Researcher: The target is [ribosomal protein bS18]-alanine N-acetyltransferase from Peptoniphilus: MKKITRIANKKDVDAIYEIEVENFEFPWSKNSIENAIVKDDLQDIIITEVDRKIVGYISYMIVFDEIHIANVAVKSEFRGQKISLDLFDFLTKMADEKKLKITLEVEEKNKIAFNLYRKYNFKILGKRNDYYGIDRDAYIMWRE

The starting nanobody, numbered sequentially, is: EVQLVESGGGLVQAGGSLRLSCVASGITVSTDIIAWYRQPPGNERDWVATIEDSYKYYADSVKGRFTVSRDNAKNTLYLQMNSLEPEDTATYYCWDFRRQIWGQGTLVTVSS

Here is the predicted structure of the unmutated complex.
């Protein structure tokens, strides 16, 4: 089993879109994914491959000195294989090298994601009520 | 059901001012990264300004002349454009990072 984590390129768009549609009610379009990878200098996507199959990604945007995470997703059949660790190892290494901070939102009840972010030294900055809908509050988390 | 609707464009003389509005539905402007872009006739879209929480960022070409702001009660972003020049002629769009949604655009024409 060979795992590679890297910045996405144009050939990855369709595979990312398949994971996006599987994981999100309001998925990004293929055009938006492509623009994030190819055209917008401030946006990018990190992917992890297993045996040349894309199995997870992080989409983000850099604004000033902060990385803002939009989506984190892993294919369902690859969950529990620590794909999120590969993604966040890459992201946090890049952030440290470029002296960038990272911020994200996570649903209060999503303890698995919350514990992952705590492992990577994210701290609670605040809480927003009804962020994901009625009674679906979000933590705003920050990594120096 | 996420939608961004721009308004406030029109014809204005050089040196004049306009205020553009971007009304959002399905997203909350106070918590999102939202930006203004413009597309001059026959050209690609250019970034103009971004609002993120309490921070505001501007392209060099508009710095000091344009101001981005929001009214959270109305779920609306504004772009105040002062000291307009013919080079500011473009269709102005608002855009949301998280949903990757564009509005339909509003045309600003600056005559000399």

Modeller: Every structure and outcome here is a computed prediction, untested by experiment.

Researcher: The first mutant has Y57Q and F97L. The binder's Tyr57, in CDR2, touches target Val63 and Phe64, while Phe97, in CDR3, sits among target Trp28, Gln43, Tyr60, Met61, His68 and Ala70. How does it fare?

Modeller: It ranks worse, so the starting design remains the incumbent. Neither new side chain can be placed reliably. Losing aromatic surface may be the cost, but the swaps share the blame until separated.

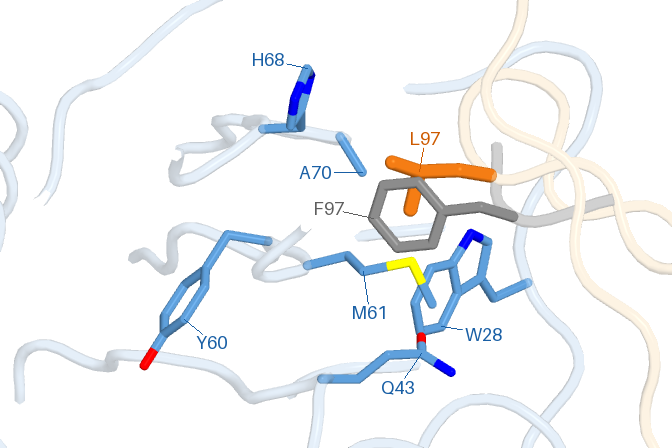
F97L beside target Trp28, Tyr60, Met61 and His68, with the old side chain gray, the new one orange and target residues blue. Throughout, dashed lines are the polar contacts of just the one model drawn; the text follows the consensus of the predictions, so the two can differ.

Researcher: What about Y55R? Tyr55, in CDR2, has no consistent contact with the target.

Modeller: That is a predicted gain and becomes the incumbent. Arg55 forms a salt bridge with target Glu66, and this charge pairing is the likely benefit. Binder Ile33 also gains target Met61, while binder Thr31 loses target Tyr131.

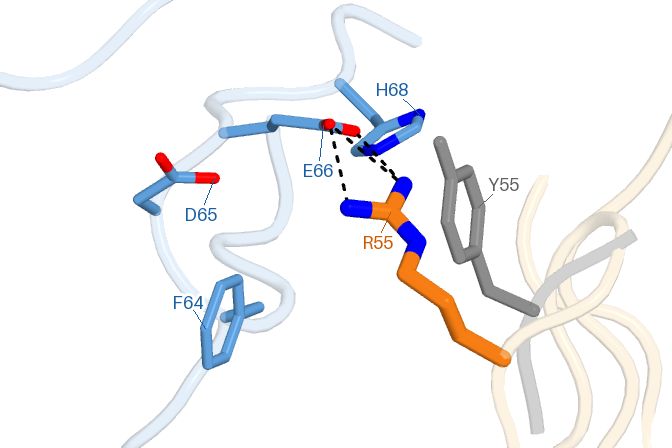
Y55R with target Phe64, Asp65, Glu66 and His68.

Researcher: And Y57V with F97I? Tyr57 still lies against target Val63 and Phe64, and Phe97 in the target pocket around Tyr60, Met61 and His68.

Modeller: This ranks far lower and is dropped. No dependable binding arrangement emerges. Short, branched side chains probably cover these surfaces less well than rings, though either swap could be responsible.

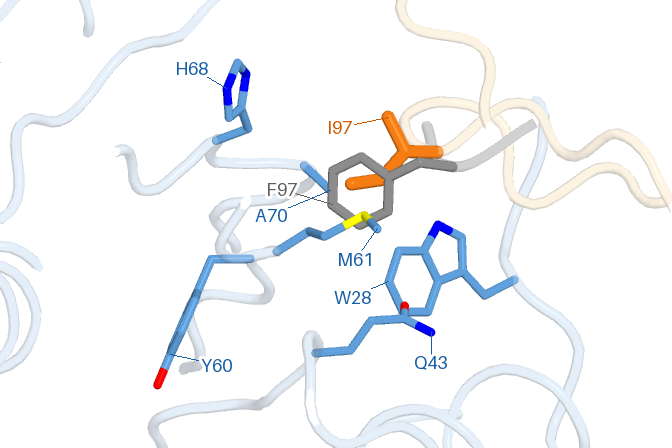
F97I with target Trp28, Tyr60, Met61 and His68.

Researcher: R55K replaces the arginine paired with target Glu66. What happens?

Modeller: It underperforms in silico, so arginine stays. Lys55 makes the same salt bridge, so the contacts don't explain the difference. Arginine's broad, flat tip may offer better hydrogen-bond geometry.

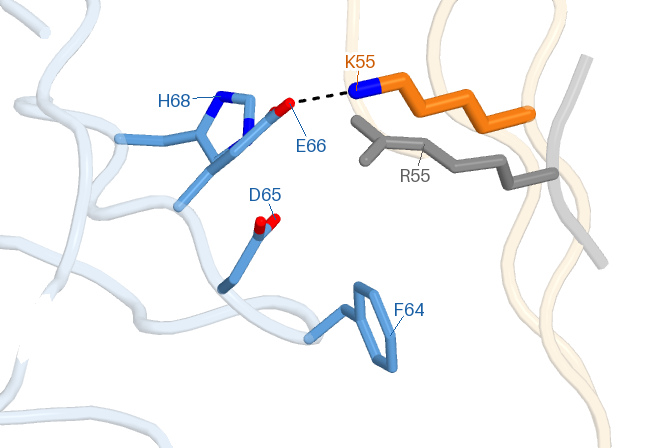
R55K with target Phe64, Asp65, Glu66 and His68.

Researcher: Next is F97I with Q100N. Phe97 occupies its pocket, and Gln100, also in CDR3, touches target Trp28 and Ser32 and hydrogen-bonds to target Gln43.

Modeller: That is a large predicted loss, and the incumbent stands. The mutant's placement is too uncertain to assign contacts. Isoleucine may fill the pocket poorly, and the shorter asparagine may not reach Gln43.

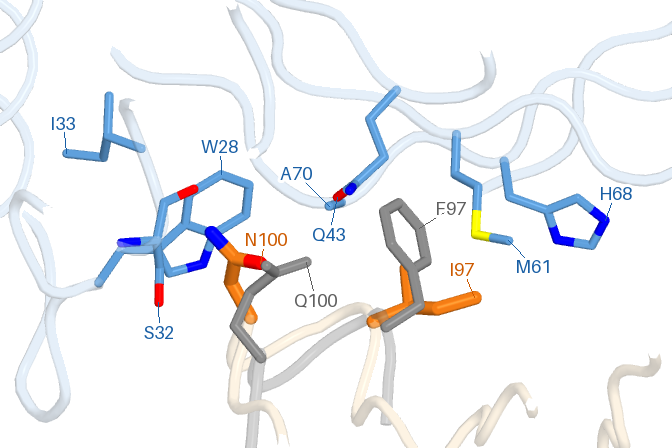
F97I and Q100N with target Trp28, Ser32, Gln43 and Met61.

Researcher: How about E52F and D53E in CDR2? Glu52 touches target Val63 and His68 and lies near the similarly charged target Glu66. Asp53 has no regular partner.

Modeller: The pair ranks higher and is carried forward. Phe52 rests against His68, and Glu53 forms a salt bridge with target Arg128. Relieving repulsion near Glu66 could help, as could glutamate's longer reach, but their contributions can't be separated.

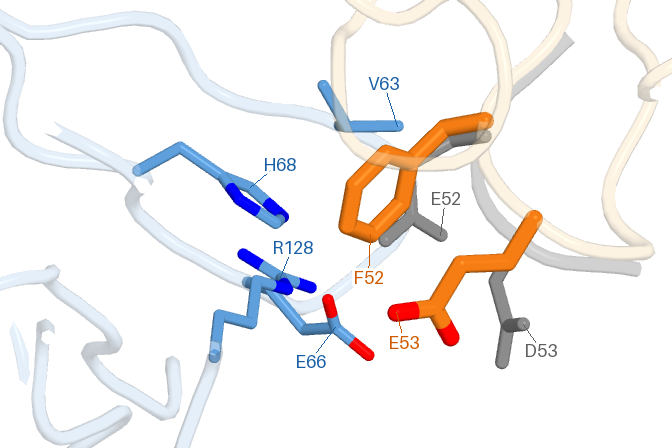
E52F and D53E with target Val63, Glu66, His68 and Arg128.

Researcher: Then F97E with Q100D? Phe97 is in the pocket by target Met61, and Gln100 meets target Trp28, Ser32 and Gln43.

Modeller: This is expected to be a much weaker binder and is set aside. It has no trustworthy placement. Burying a carboxylate in a largely nonpolar pocket is probably costly, and aspartate also lacks glutamine's length and hydrogen-bond donor.

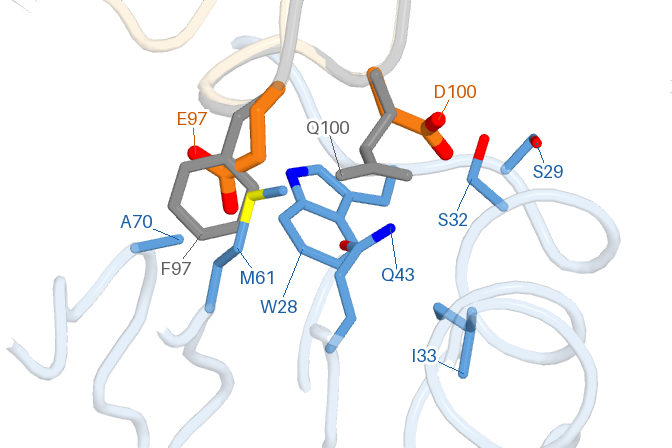
F97E and Q100D laid onto the earlier design's pose, with target Trp28, Ser32, Gln43 and Met61.

Researcher: What do T31E and R99L do? Thr31, in CDR1, touches target Arg128, and Arg99, in CDR3, leans on target Phe26.

Modeller: The mutant ranks about level, so neither swap is kept. Glu31 touches target Arg128 and Tyr131, with a backbone hydrogen bond to Arg128. Leu99 leaves Phe26 and only grazes target Trp28. A gain may offset a loss, or both may matter little.

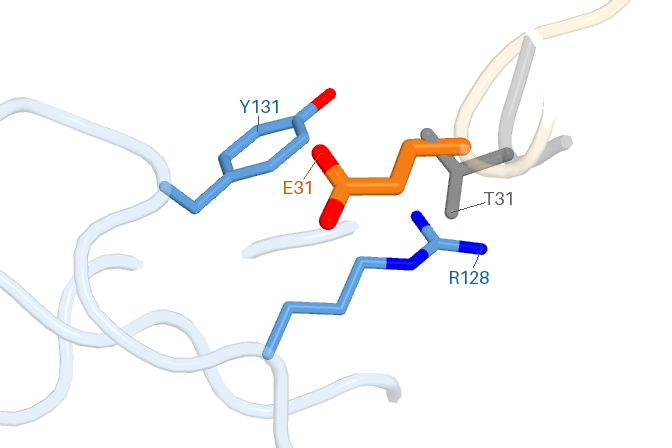
T31E with target Arg128 and Tyr131.

Researcher: And F52Q with F97Q? Both rings touch target His68, with Phe97 also contacting the rest of its pocket.

Modeller: It ranks far worse, and both phenylalanines stay. The predicted complex is too uncertain to read. Flexible, polar glutamines are probably poor substitutes for flat hydrophobic faces, although the loss can't be assigned to one position.

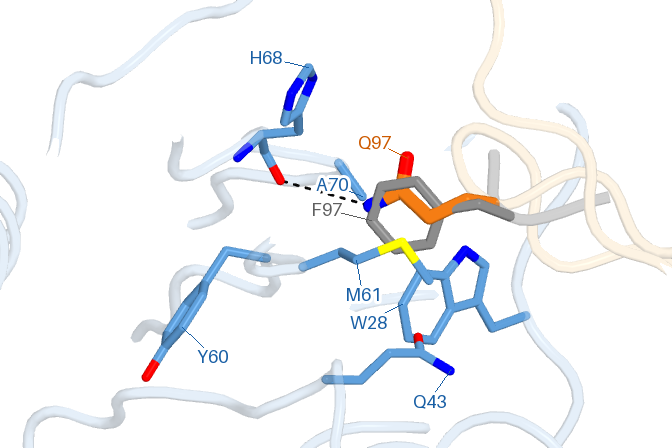
F97Q with target Trp28, Tyr60, Met61 and His68.

Researcher: Next is Y57S, replacing the tyrosine against target Val63 and Phe64.

Modeller: That is a large predicted gain and the new incumbent. Ser57 keeps only Phe64, but contacts appear elsewhere: binder Tyr37 with target Asp40, binder Thr50 with Val63, and binder Phe52 with Phe64. The swap may let the surrounding surface settle more closely against the target.

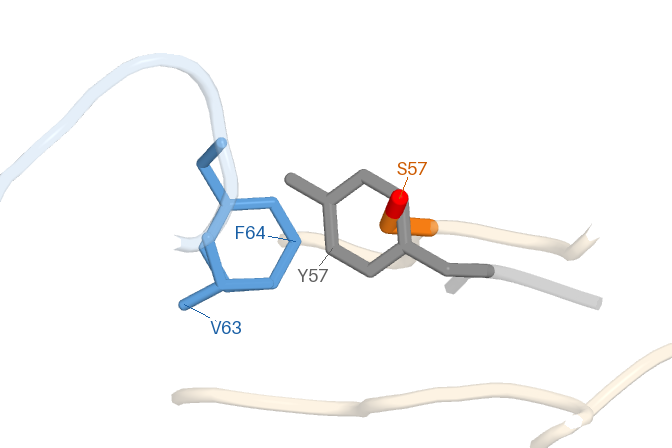
Y57S with target Val63 and Phe64.

Researcher: What about T50I with S57E? Thr50, in CDR2, touches target Val63 and Phe64, and Ser57 touches Phe64.

Modeller: It outperforms the incumbent in silico and replaces it. Ile50 contacts just Val63, while Glu57 lies against Phe64 and hydrogen-bonds to its backbone. Either the hydrophobic match of isoleucine to valine or the new hydrogen bond could account for this.

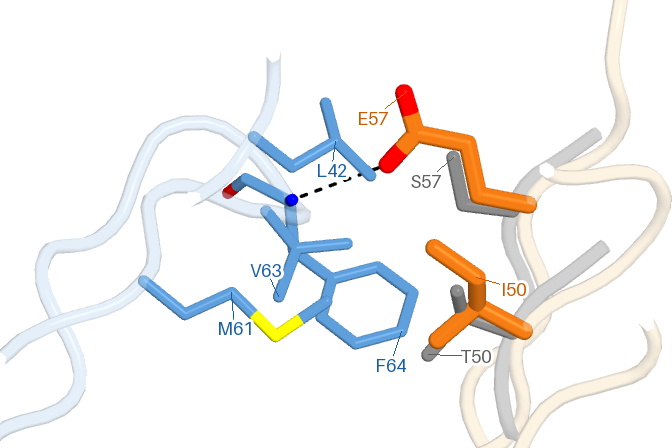
T50I and S57E with target Leu42, Met61, Val63 and Phe64.

Researcher: How does W95I fare? Trp95, in CDR3, rests against target Gln43 and Met61.

Modeller: It ranks far lower, so tryptophan stays. Ile95 makes no lasting contact. Binder Phe97 loses target His68 and binder Arg99 loses target Phe26, although other contacts appear, including Phe97 with Gln43. The large indole probably spans a gap that isoleucine cannot, and may help position the loop.

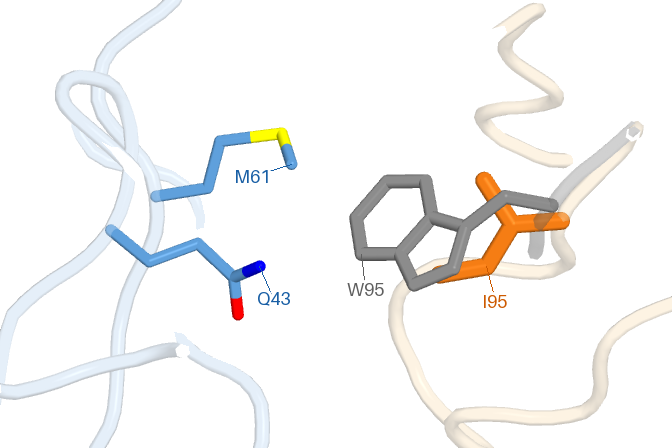
W95I with target Gln43 and Met61.

Researcher: And E57W? Glu57 touches target Phe64 and hydrogen-bonds to its backbone.

Modeller: The ranking is essentially unchanged, so Glu57 remains. Trp57 gives up the hydrogen bond but touches target Val63 and Phe64. Binder Phe52 and Arg55 lose contact with Phe64, while binder Phe97 picks up target Trp28. These changes may balance out. With tryptophan tolerated, small size alone seems unlikely to explain serine's earlier advantage.

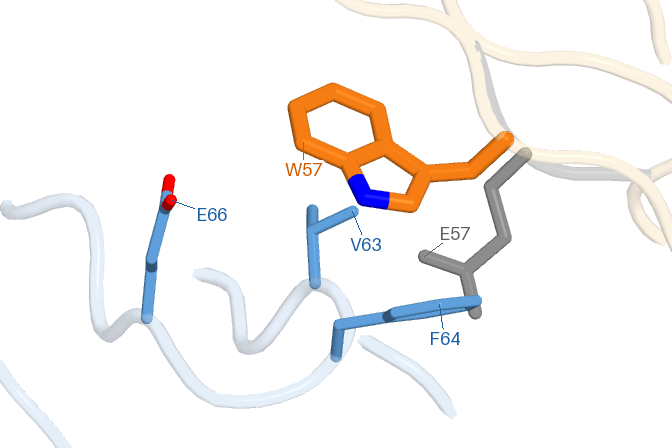
E57W with target Val63, Phe64 and Glu66.

Researcher: What about R55F? In the incumbent, Arg55 lies along target Phe64 and pairs with target Glu66.

Modeller: It is expected to be a weaker binder and isn't kept. Phe55 still touches Phe64, and binder Phe97 gains target Gln43, but the salt bridge is gone. That lost charge pair is the likely cost.

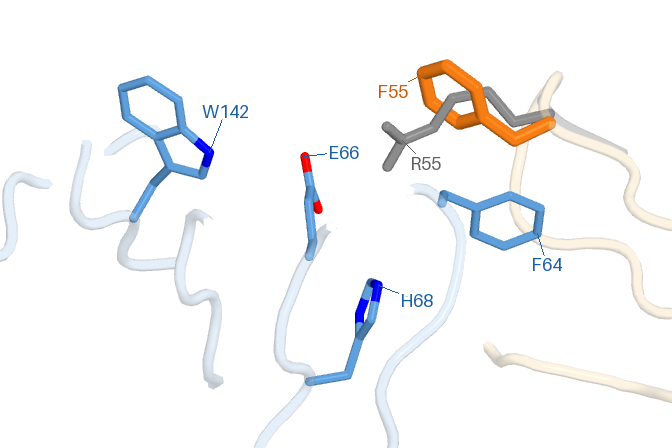
R55F with target Phe64, Glu66, His68 and Trp142.

Researcher: Then F52D with R55Y? Phe52 touches target Phe64 and His68, and Arg55 has its Phe64 contact and Glu66 salt bridge.

Modeller: That is a large predicted loss, and the incumbent holds. Asp52 hydrogen-bonds to His68 but brings negative charge near Glu66. Tyr55 touches Phe64 and Glu66, with a hydrogen bond replacing the salt bridge. Binder Glu57 loses its bond to the Phe64 backbone, though binder Phe97 gains target Trp28 and Gln43. Trading attraction for repulsion around Glu66 plausibly outweighs the new contacts.

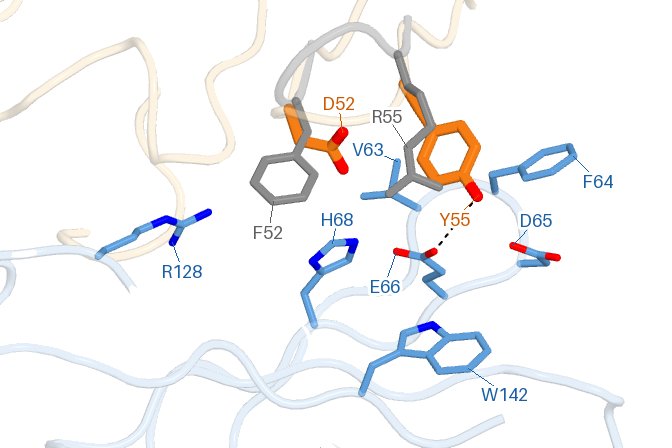
R55Y and F52D with target Phe64, Glu66 and His68.

Researcher: Which design comes out best overall?

Modeller: The one carrying T50I, E52F, D53E, Y55R and Y57E, the last by way of serine. It ranks far better than the start, and its interface is predicted with confidence. Its sequence is: EVQLVESGGGLVQAGGSLRLSCVASGITVSTDIIAWYRQPPGNERDWVAIIFESRKEYADSVKGRFTVSRDNAKNTLYLQMNSLEPEDTATYYCWDFRRQIWGQGTLVTVSS

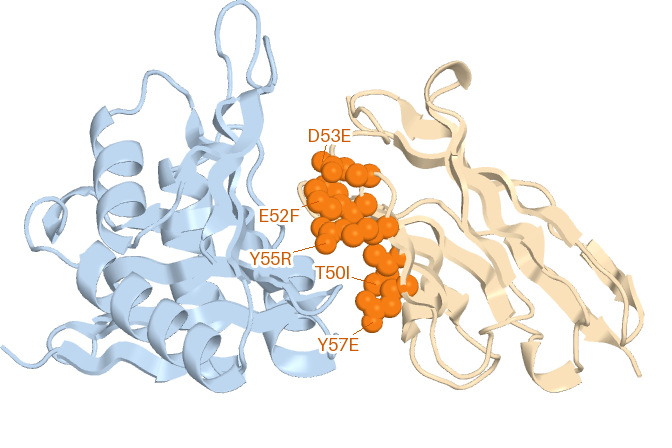
The whole final complex, with the target pale blue, the binder pale orange and side chains that differ from the start as orange spheres.

Researcher: So what does this target want from a binder?

Modeller: The predictions favor an aromatic core in CDR3, with Trp95 against target Gln43 and Met61, and Phe97 among target Tyr60, Met61, His68, Ile69 and Ala70. A single swap supports Trp95. Every mutant lacking Phe97 ranks lower, though each carries another swap too.

Polar contacts surround that core. Binder Gln100 hydrogen-bonds to target Gln43, binder Arg98 pairs with target Glu105, and framework Tyr37 and Glu44 meet target Asp40 and Lys39, but no mutant isolates their value.

In CDR2, the predictions favor arginine at 55 facing target Glu66, ahead of lysine or an aromatic ring. They also favor phenylalanine at 52 together with glutamate at 53, which reaches target Arg128. Along target Val63 and Phe64, serine at 57 ranks far above tyrosine, and isoleucine at 50 with glutamate at 57 ranks higher still, with tryptophan at 57 about equal.

They argue against shrinking the CDR3 aromatics, putting polar or acidic groups in the pocket that Phe97 fills, and placing negative charge beside target Glu66.